# Redesigning a minibinder for D-aminoacyl-tRNA deacylase

Our target was D-aminoacyl-tRNA deacylase.

Target sequence: MIALLQRVNFADITVDGSCIASMKNGVLAFIAFEKGDTAEKSRRMLDRILKYRIFSDSEGKMNLNVNEAGGNLMLVSQFTLAADTDRGNRPSFDPAMPPQEARQMYDELVAYARSVKPGVQTGEFAADMKIRLENDGPVTISLHI

Starting binder: RTLENPFGRAELTPSGRVIVELYLPRPIPPGEMTEEERRAAREQLEFLKSLQEDIAKLKAEAS

This is the structural model for those sequences.
Amino acid sequence: MIALLQRVNFADITVDGSCIASMKNGVLAFIAFEKGDTAEKSRRMLDRILKYRIFSDSEGKMNLNVNEAGGNLMLVSQFTLAADTDRGNRPSFDPAMPPQEARQMYDELVAYARSVKPGVQTGEFAADMKIRLENDGPVTISLHI
Amino acid sequence: RTLENPFGRAELTPSGRVIVELYLPRPIPPGEMTEEERRAAREQLEFLKSLQEDIAKLKAEAS
Repeated sequence: MIALLQRVNFADITVDGSCIASMKNGVLAFIAFEKGDTAEKSRRMLDRILKYRIFSDSEGKMNLNVNEAGGNLMLVSQFTLAADTDRGNRPSFDPAMPPQEARQMYDELVAYARSVKPGVQTGEFAADMKIRLENDGPVTISLHI
Repeated sequence: RTLENPFGRAELTPSGRVIVELYLPRPIPPGEMTEEERRAAREQLEFLKSLQEDIAKLKAEAS
């Protein structure tokens, strides 16, 4: 399972010309499921995201997690993160969880996220999404479990 | 002062801020992707991976 974290000043998601999600400062997390990922692993990833020290404290050191910094969380499904750029010149798509399985995994992840952090924003699975954001820093963190 | 491809853009504003737009298409089952769709997915992934460096480059060009 892969997560790409972006520290942002804002992010919003538009589908079919309508804004379906927006947040001010926080973490924008792109999520990809791999074949064999379990709901238990997915919950562990969400817990890792929430605990990750990505925000600066009063001394300018990255010692705060999103909750300690009072920030928001936005989850977006992005299956291309699971593409293996193997040892050849062509990416392999074999690691990626098939979309119909990944939809259920994503829905369960979002439900878990909202149970532990109220107000979590999300994109729409299987939609063409337009995301507008400003990186804060920039700071980008890649997690793979 | 704009870095773009079919799957996103990063634009330097007059105030020195960088605004990013990403276009995330609906997922395609890996075994059903055409060669063109596989190429597009690779380009999108490269854009996402390079984003931090691209933002830093745009900010440097504003100095």

Every structure and binding outcome I'll describe was computed, and none was measured.

## 1. R17K and M33F

The starting binder was our first template, meaning the best design so far. Its strand residue R17 formed a salt bridge with target E134, and its loop residue M33 touched target F79 and F93. The R17K/M33F form was predicted to grip the target less tightly. F33 kept both aromatic partners, but K17 touched E134 without the bridge, which may explain the decline.

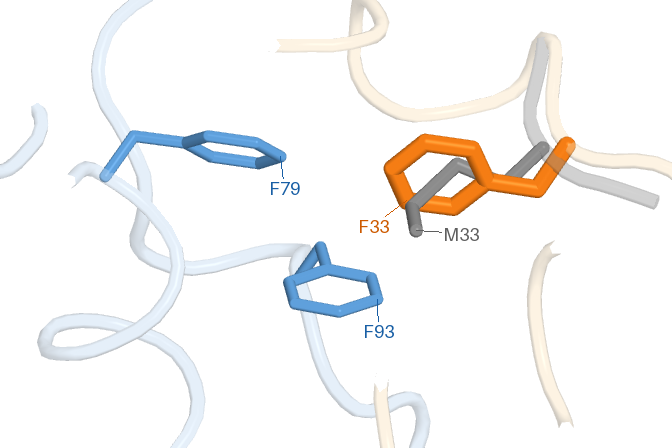
M33F beside target F79 and F93, with the old side chain gray, the new one orange and target residues blue. Each close-up shows one of several predicted models, with close polar atoms joined by dashes; the text goes by what most predictions agree on, which may be fewer bonds.

## 2. R17K, M33F and L45A

This design repeated those mutations and added L45A, at a helix leucine resting against target L81. When all three entered the template, predicted binding declined. The salt bridge was again missing, and A45 touched target T80 instead, perhaps being too short to reach L81.

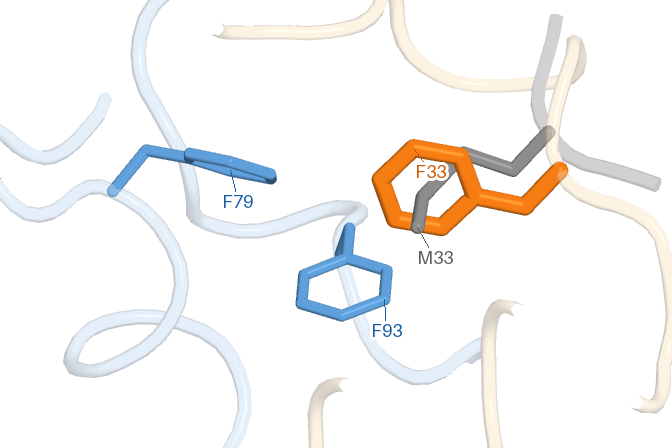
M33F with target F79 and F93.

## 3. L22N, R38I and L48M

The binder's L22 paired its backbone with target I131 and nestled against target F30 and L133. On the helix, R38 grazed target F93, and L48 met target Q78. These mutations were worth a look because they severely impaired modelled binding. No reliable pose emerged, though I suspect polar asparagine suited that greasy patch poorly.

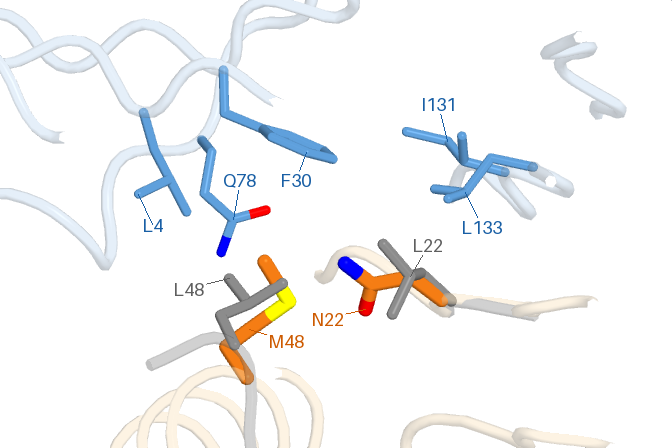
L22N and L48M among target L4, F30, Q78, I131 and L133.

## 4. L22M, Q44I and Q52K

Here L22 changed alongside two helix glutamines: Q44 brushed target Q78 and T80, while Q52 touched target P138 and hydrogen-bonded to target T140. Taken together, the mutations appeared to favor binding in the prediction, and this became the template.

M22 kept the backbone pairing and lay against target F30 and I131. I44 settled on target T80, and K52 on target P138 and T140. Better packing may have outweighed the lost hydrogen bonds, but I can't credit any single mutation.

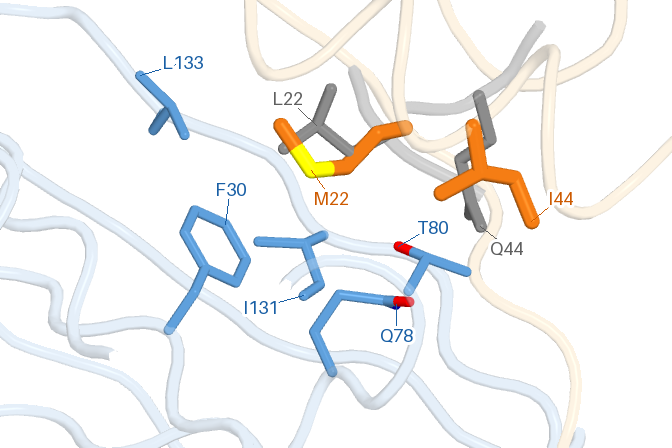
L22M and Q44I among target F30, Q78, T80, I131 and L133.

## 5. A56L and K59W

Near the binder helix's end, A56 skimmed target P138, and K59 hydrogen-bonded to the backbone of target G137. I'd call this pair a predicted loser for binding. L56 gained packing on P138, but W59 found no steady partner, so the lost hydrogen bond may have mattered more.

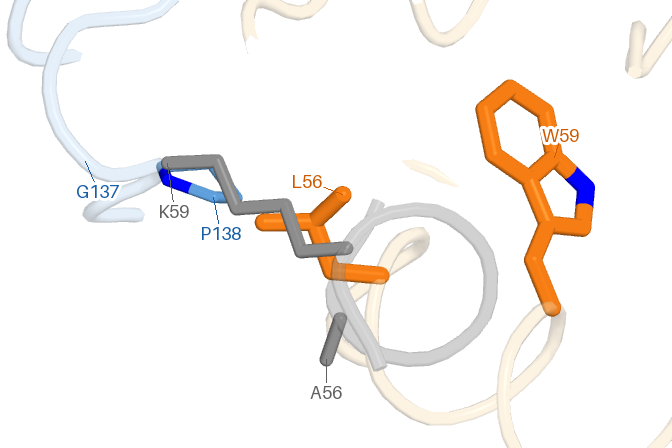
K59W and A56L near target G137 and P138, with the old binder laid onto the new pose.

## 6. P25M and E61L

The binder's loop residue P25 lightly touched target A127 and D128, while its helix residue E61 had no lasting contact. The P25M/E61L form was predicted to grip more tightly and became the template. M25 made a backbone hydrogen bond to target Q78 and leaned on target F79. Since L61 also lacked a partner, the loop offered the likelier explanation, although neither mutation was tried alone.

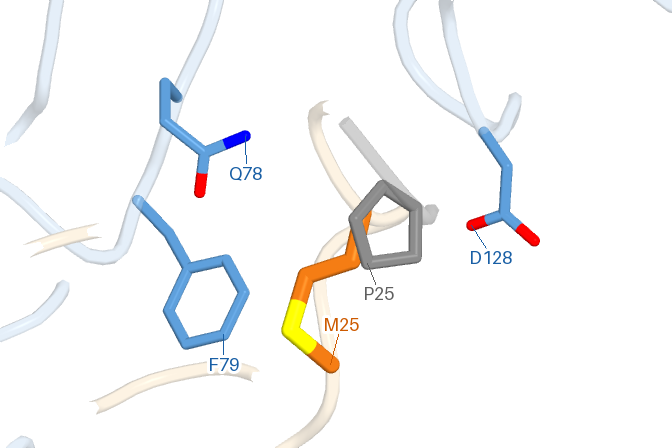
P25M with target Q78, F79 and D128.

## 7. V20P and L48M

The binder's V20 paired backbones with target L133, and L48 now sat against target L4, F30 and L81. When these mutations were introduced, predicted binding fell sharply, leaving no trustworthy pose. Proline lacks a backbone amide hydrogen, so it plausibly broke the strand pairing, though L48M may have contributed.

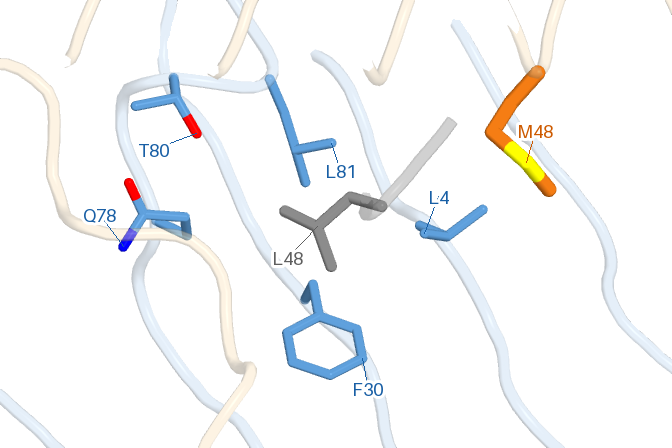
L48M laid onto the earlier pose, near target L4, F30 and L81.

## 8. Y23L, M25W and P30S

In the template, Y23 touched target K130, M25 engaged target Q78 and F79, and P30 met target F93 and D94. This design deserved attention because it impaired computed binding. All three replacements made only glancing contacts, suggesting that the strand and loop had lost useful packing.

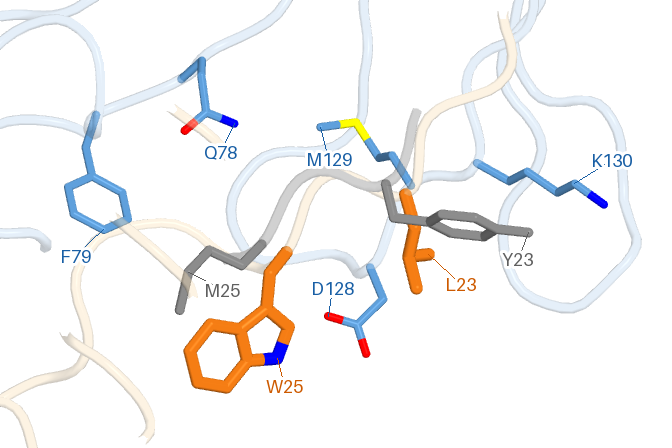
M25W and Y23L among target Q78, F79, D128, M129 and K130.

## 9. M22D, L48F and I55Q

The binder's M22 and L48 both touched target F30, while I55, farther along the helix, touched target N135 and P138. As a set, these mutations appeared to strongly disfavor modelled binding. The binder couldn't be placed with confidence, but burying aspartate's charge among hydrophobic residues was one likely cost.

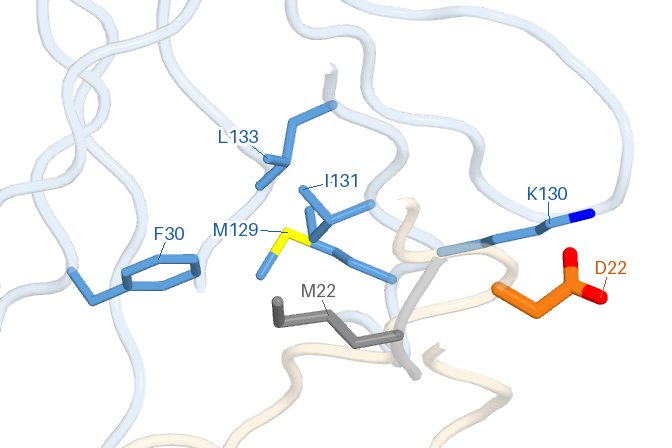
M22D laid onto the earlier pose, near target F30, I131 and L133.

## 10. A41S, L48V and I55W

These all lay on the binder's helix, where A41 touched target F93, L48 the patch around target F30, and I55 target N135 and P138. I'd call the combination a heavy loser for predicted binding. S41 kept its partner, and W55 hydrogen-bonded to target T140, but V48 only grazed target L4 and L81. Valine probably left that patch underfilled.

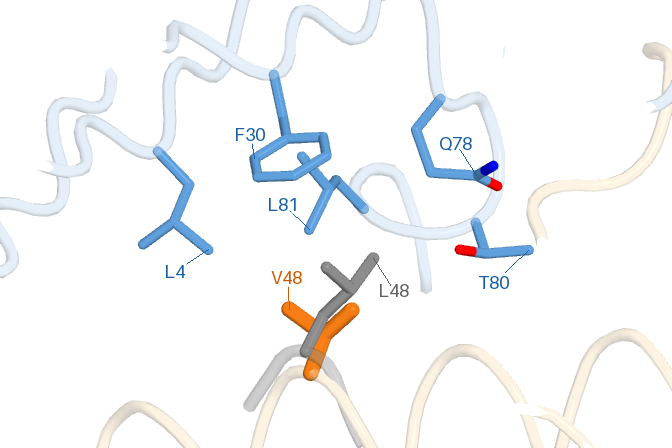
L48V among target L4, F30, Q78, T80 and L81.

## 11. R17E and L51N

The template's R17 still bridged to target E134, while its helix residue L51 scarcely reached target Q6. The R17E/L51N form was predicted to grip far less tightly. Without a dependable pose, I can only infer that glutamate replaced an attraction to E134 with repulsion.

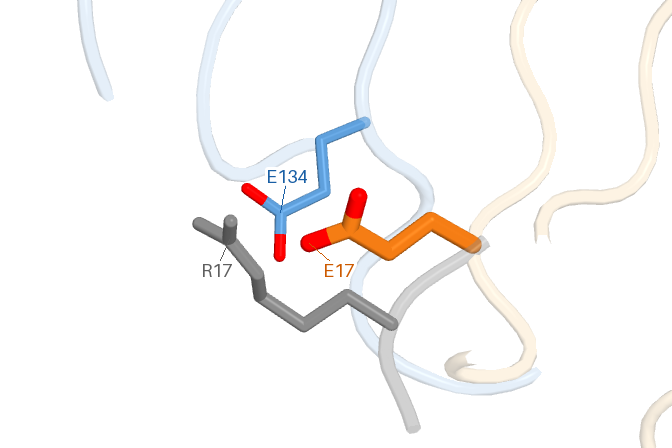
R17E laid onto the earlier pose, beside target E134.

## 12. M22Y, P29I and I44Q

The binder's M22 touched target F30 and I131, P29 touched target P99, and I44 now touched target Q78. With these mutations in the template, computed binding declined steeply. Y22 and I29 kept those partners, and Y22 and Q44 hydrogen-bonded to target Q78 and T80, respectively. However, binder M25 and R26 lost backbone hydrogen bonds, so bulky tyrosine may have disturbed the nearby loop.

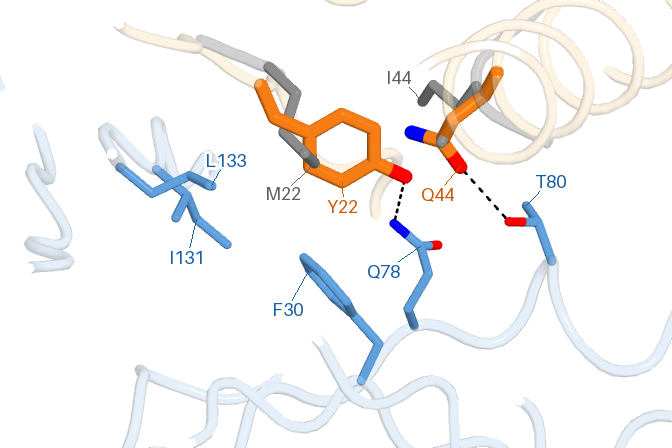
M22Y and I44Q among target F30, Q78, T80, I131 and L133.

## 13. Y23D and L24K

On the binder's strand, Y23 touched target K130, while L24 touched target F30, Q78 and I131 and paired backbones with target M129. This pair was instructive because it badly impaired predicted binding. D23 still met K130, but K24 traded leucine's contacts for a backbone hydrogen bond to target D128. Lysine's charge probably suited the hydrophobic site poorly.

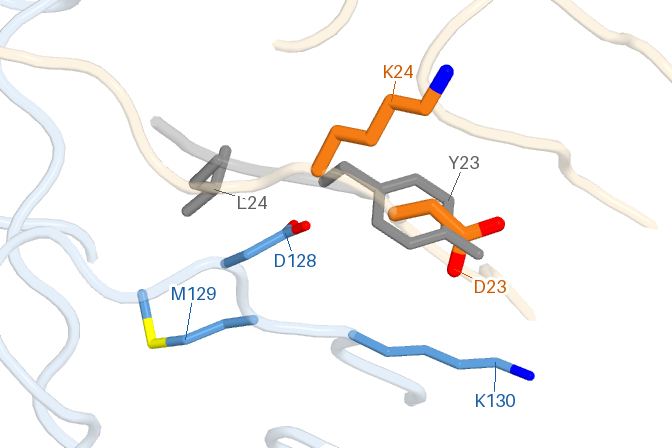
L24K and Y23D near target D128, M129 and K130, with the old binder laid onto the new pose.

## 14. V18E, P30V and L48A

The binder's V18 paired backbones with target N135, P30 rested on target F93 and D94, and L48 covered target L4, F30 and L81. Together, the mutations appeared to greatly disfavor computed binding, and the pose was uncertain. Shrinking L48 was again a suspect, though not an isolated one.

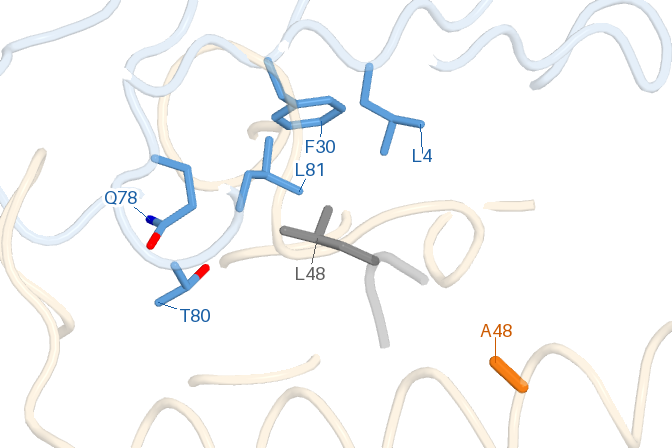
L48A laid onto the earlier pose, near target L4, F30 and L81.

## 15. L24Y, M25Q and L45F

The binder's L24 and M25 occupied the region around target F30, Q78 and F79, while L45 touched target T80, L81, P91 and F93. I'd call this design a major predicted loser. It gave no credible pose, but the larger aromatic rings may have crowded sites that fitted leucine.

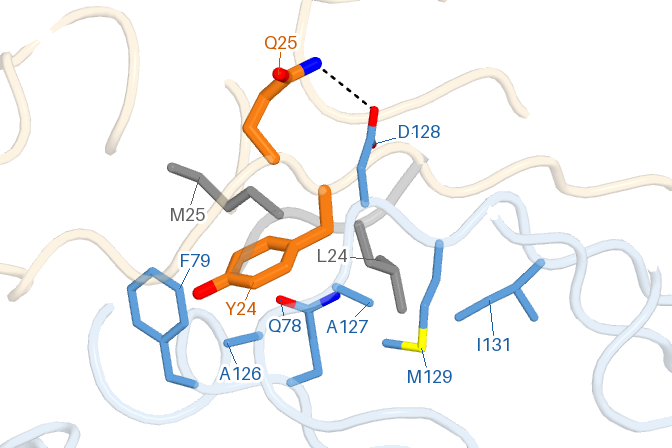
L24Y and M25Q near target Q78, F79, M129 and I131.

## 16. V18A and R42Y

Binder V18 paired with target N135, and helix residue R42 touched target P91 and F93, close to the like-charged target R90. The V18A/R42Y form was predicted to grip much less tightly. With no reliable placement, contacts couldn't explain why, and any relief of charge repulsion was apparently insufficient.

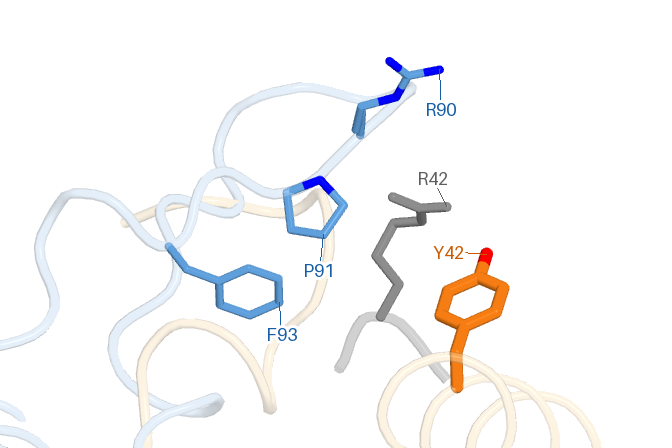
R42Y laid onto the earlier pose, near target R90, P91 and F93.

## 17. P29A, P30A and I44L

In the binder's loop, P29 touched target P99 and P30 touched target F93 and D94, while I44 met target Q78. When these mutations were introduced, predicted binding improved, giving a new template.

L44 kept that contact, and both alanines merely brushed the old partners. Elsewhere, binder P27, R42 and A56 gained packing on target A126, R90 and P138, respectively, while binder M22 and R26 lost some contacts. The binder may have settled differently, but the contacts didn't clearly explain the gain.

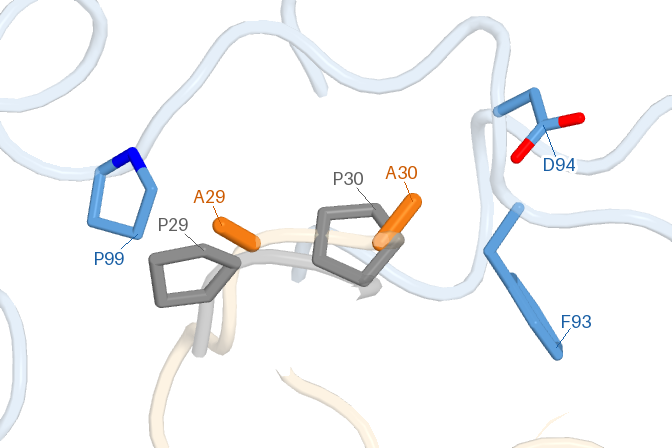
P30A and P29A with target F93, D94 and P99.

## 18. R17K, M33F and E46Y

Binder R17 bridged to target E134, M33 touched target F79 and F93, and helix residue E46 had no steady partner. This combination merited a look because it impaired modelled binding. F33 kept its neighbors and Y46 reached target P91, but K17 again lacked the salt bridge, a plausible cost.

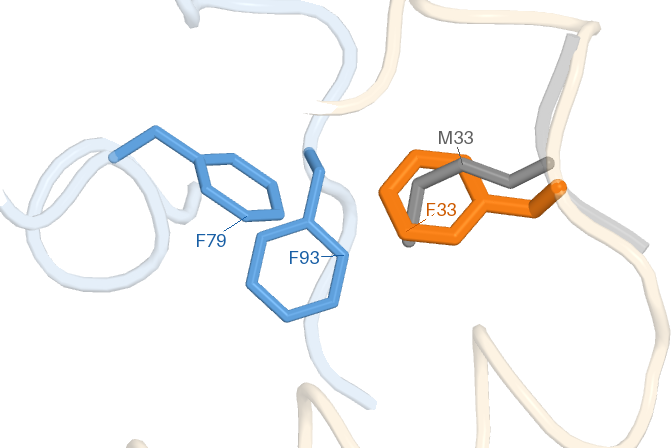
M33F against target F79 and F93.

## What this target wants

The best was design 17, carrying L22M, P25M, P29A, P30A, Q44L, Q52K and E61L. It was predicted to bind far better than the start, with a confidently modelled interface.

Final binder: RTLENPFGRAELTPSGRVIVEMYLMRPIAAGEMTEEERRAARELLEFLKSLKEDIAKLKALAS

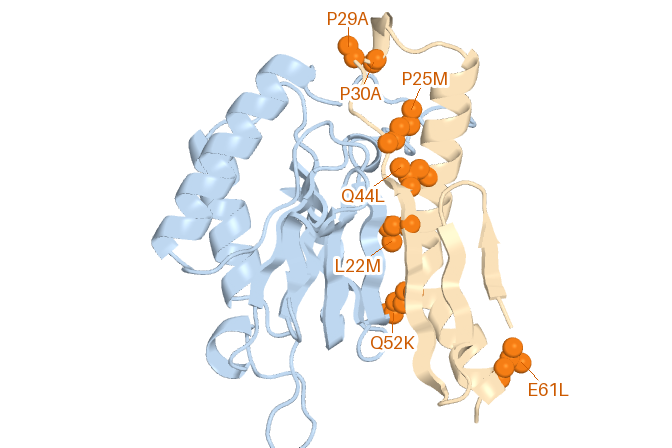
The final complex, with the target pale blue, the binder pale orange and side chains that differ from the start as orange spheres.

Because mutations always came in groups, my advice on single positions is inference. The predictions favored a binder strand whose positions 20, 22 and 24 paired backbones with target L133, I131 and M129. They favored nonaromatic hydrophobic side chains around target F30, namely binder M22, L24 and L48, and arginine at 17 opposite target E134.

In the binder's loop, they favored methionines at 25 and 33 against target F79, while the prolines at 29 and 30 were dispensable. Along its helix, they favored leucine or isoleucine at 44, leucine at 45, K52 and I55 against target P138, and K59 reaching the backbone of target G137.

Predicted binding suffered in designs that put proline in the pairing strand, placed polar, charged or aromatic residues at 22 or 24, or replaced R17, L45 or L48. Those are the changes I'd avoid.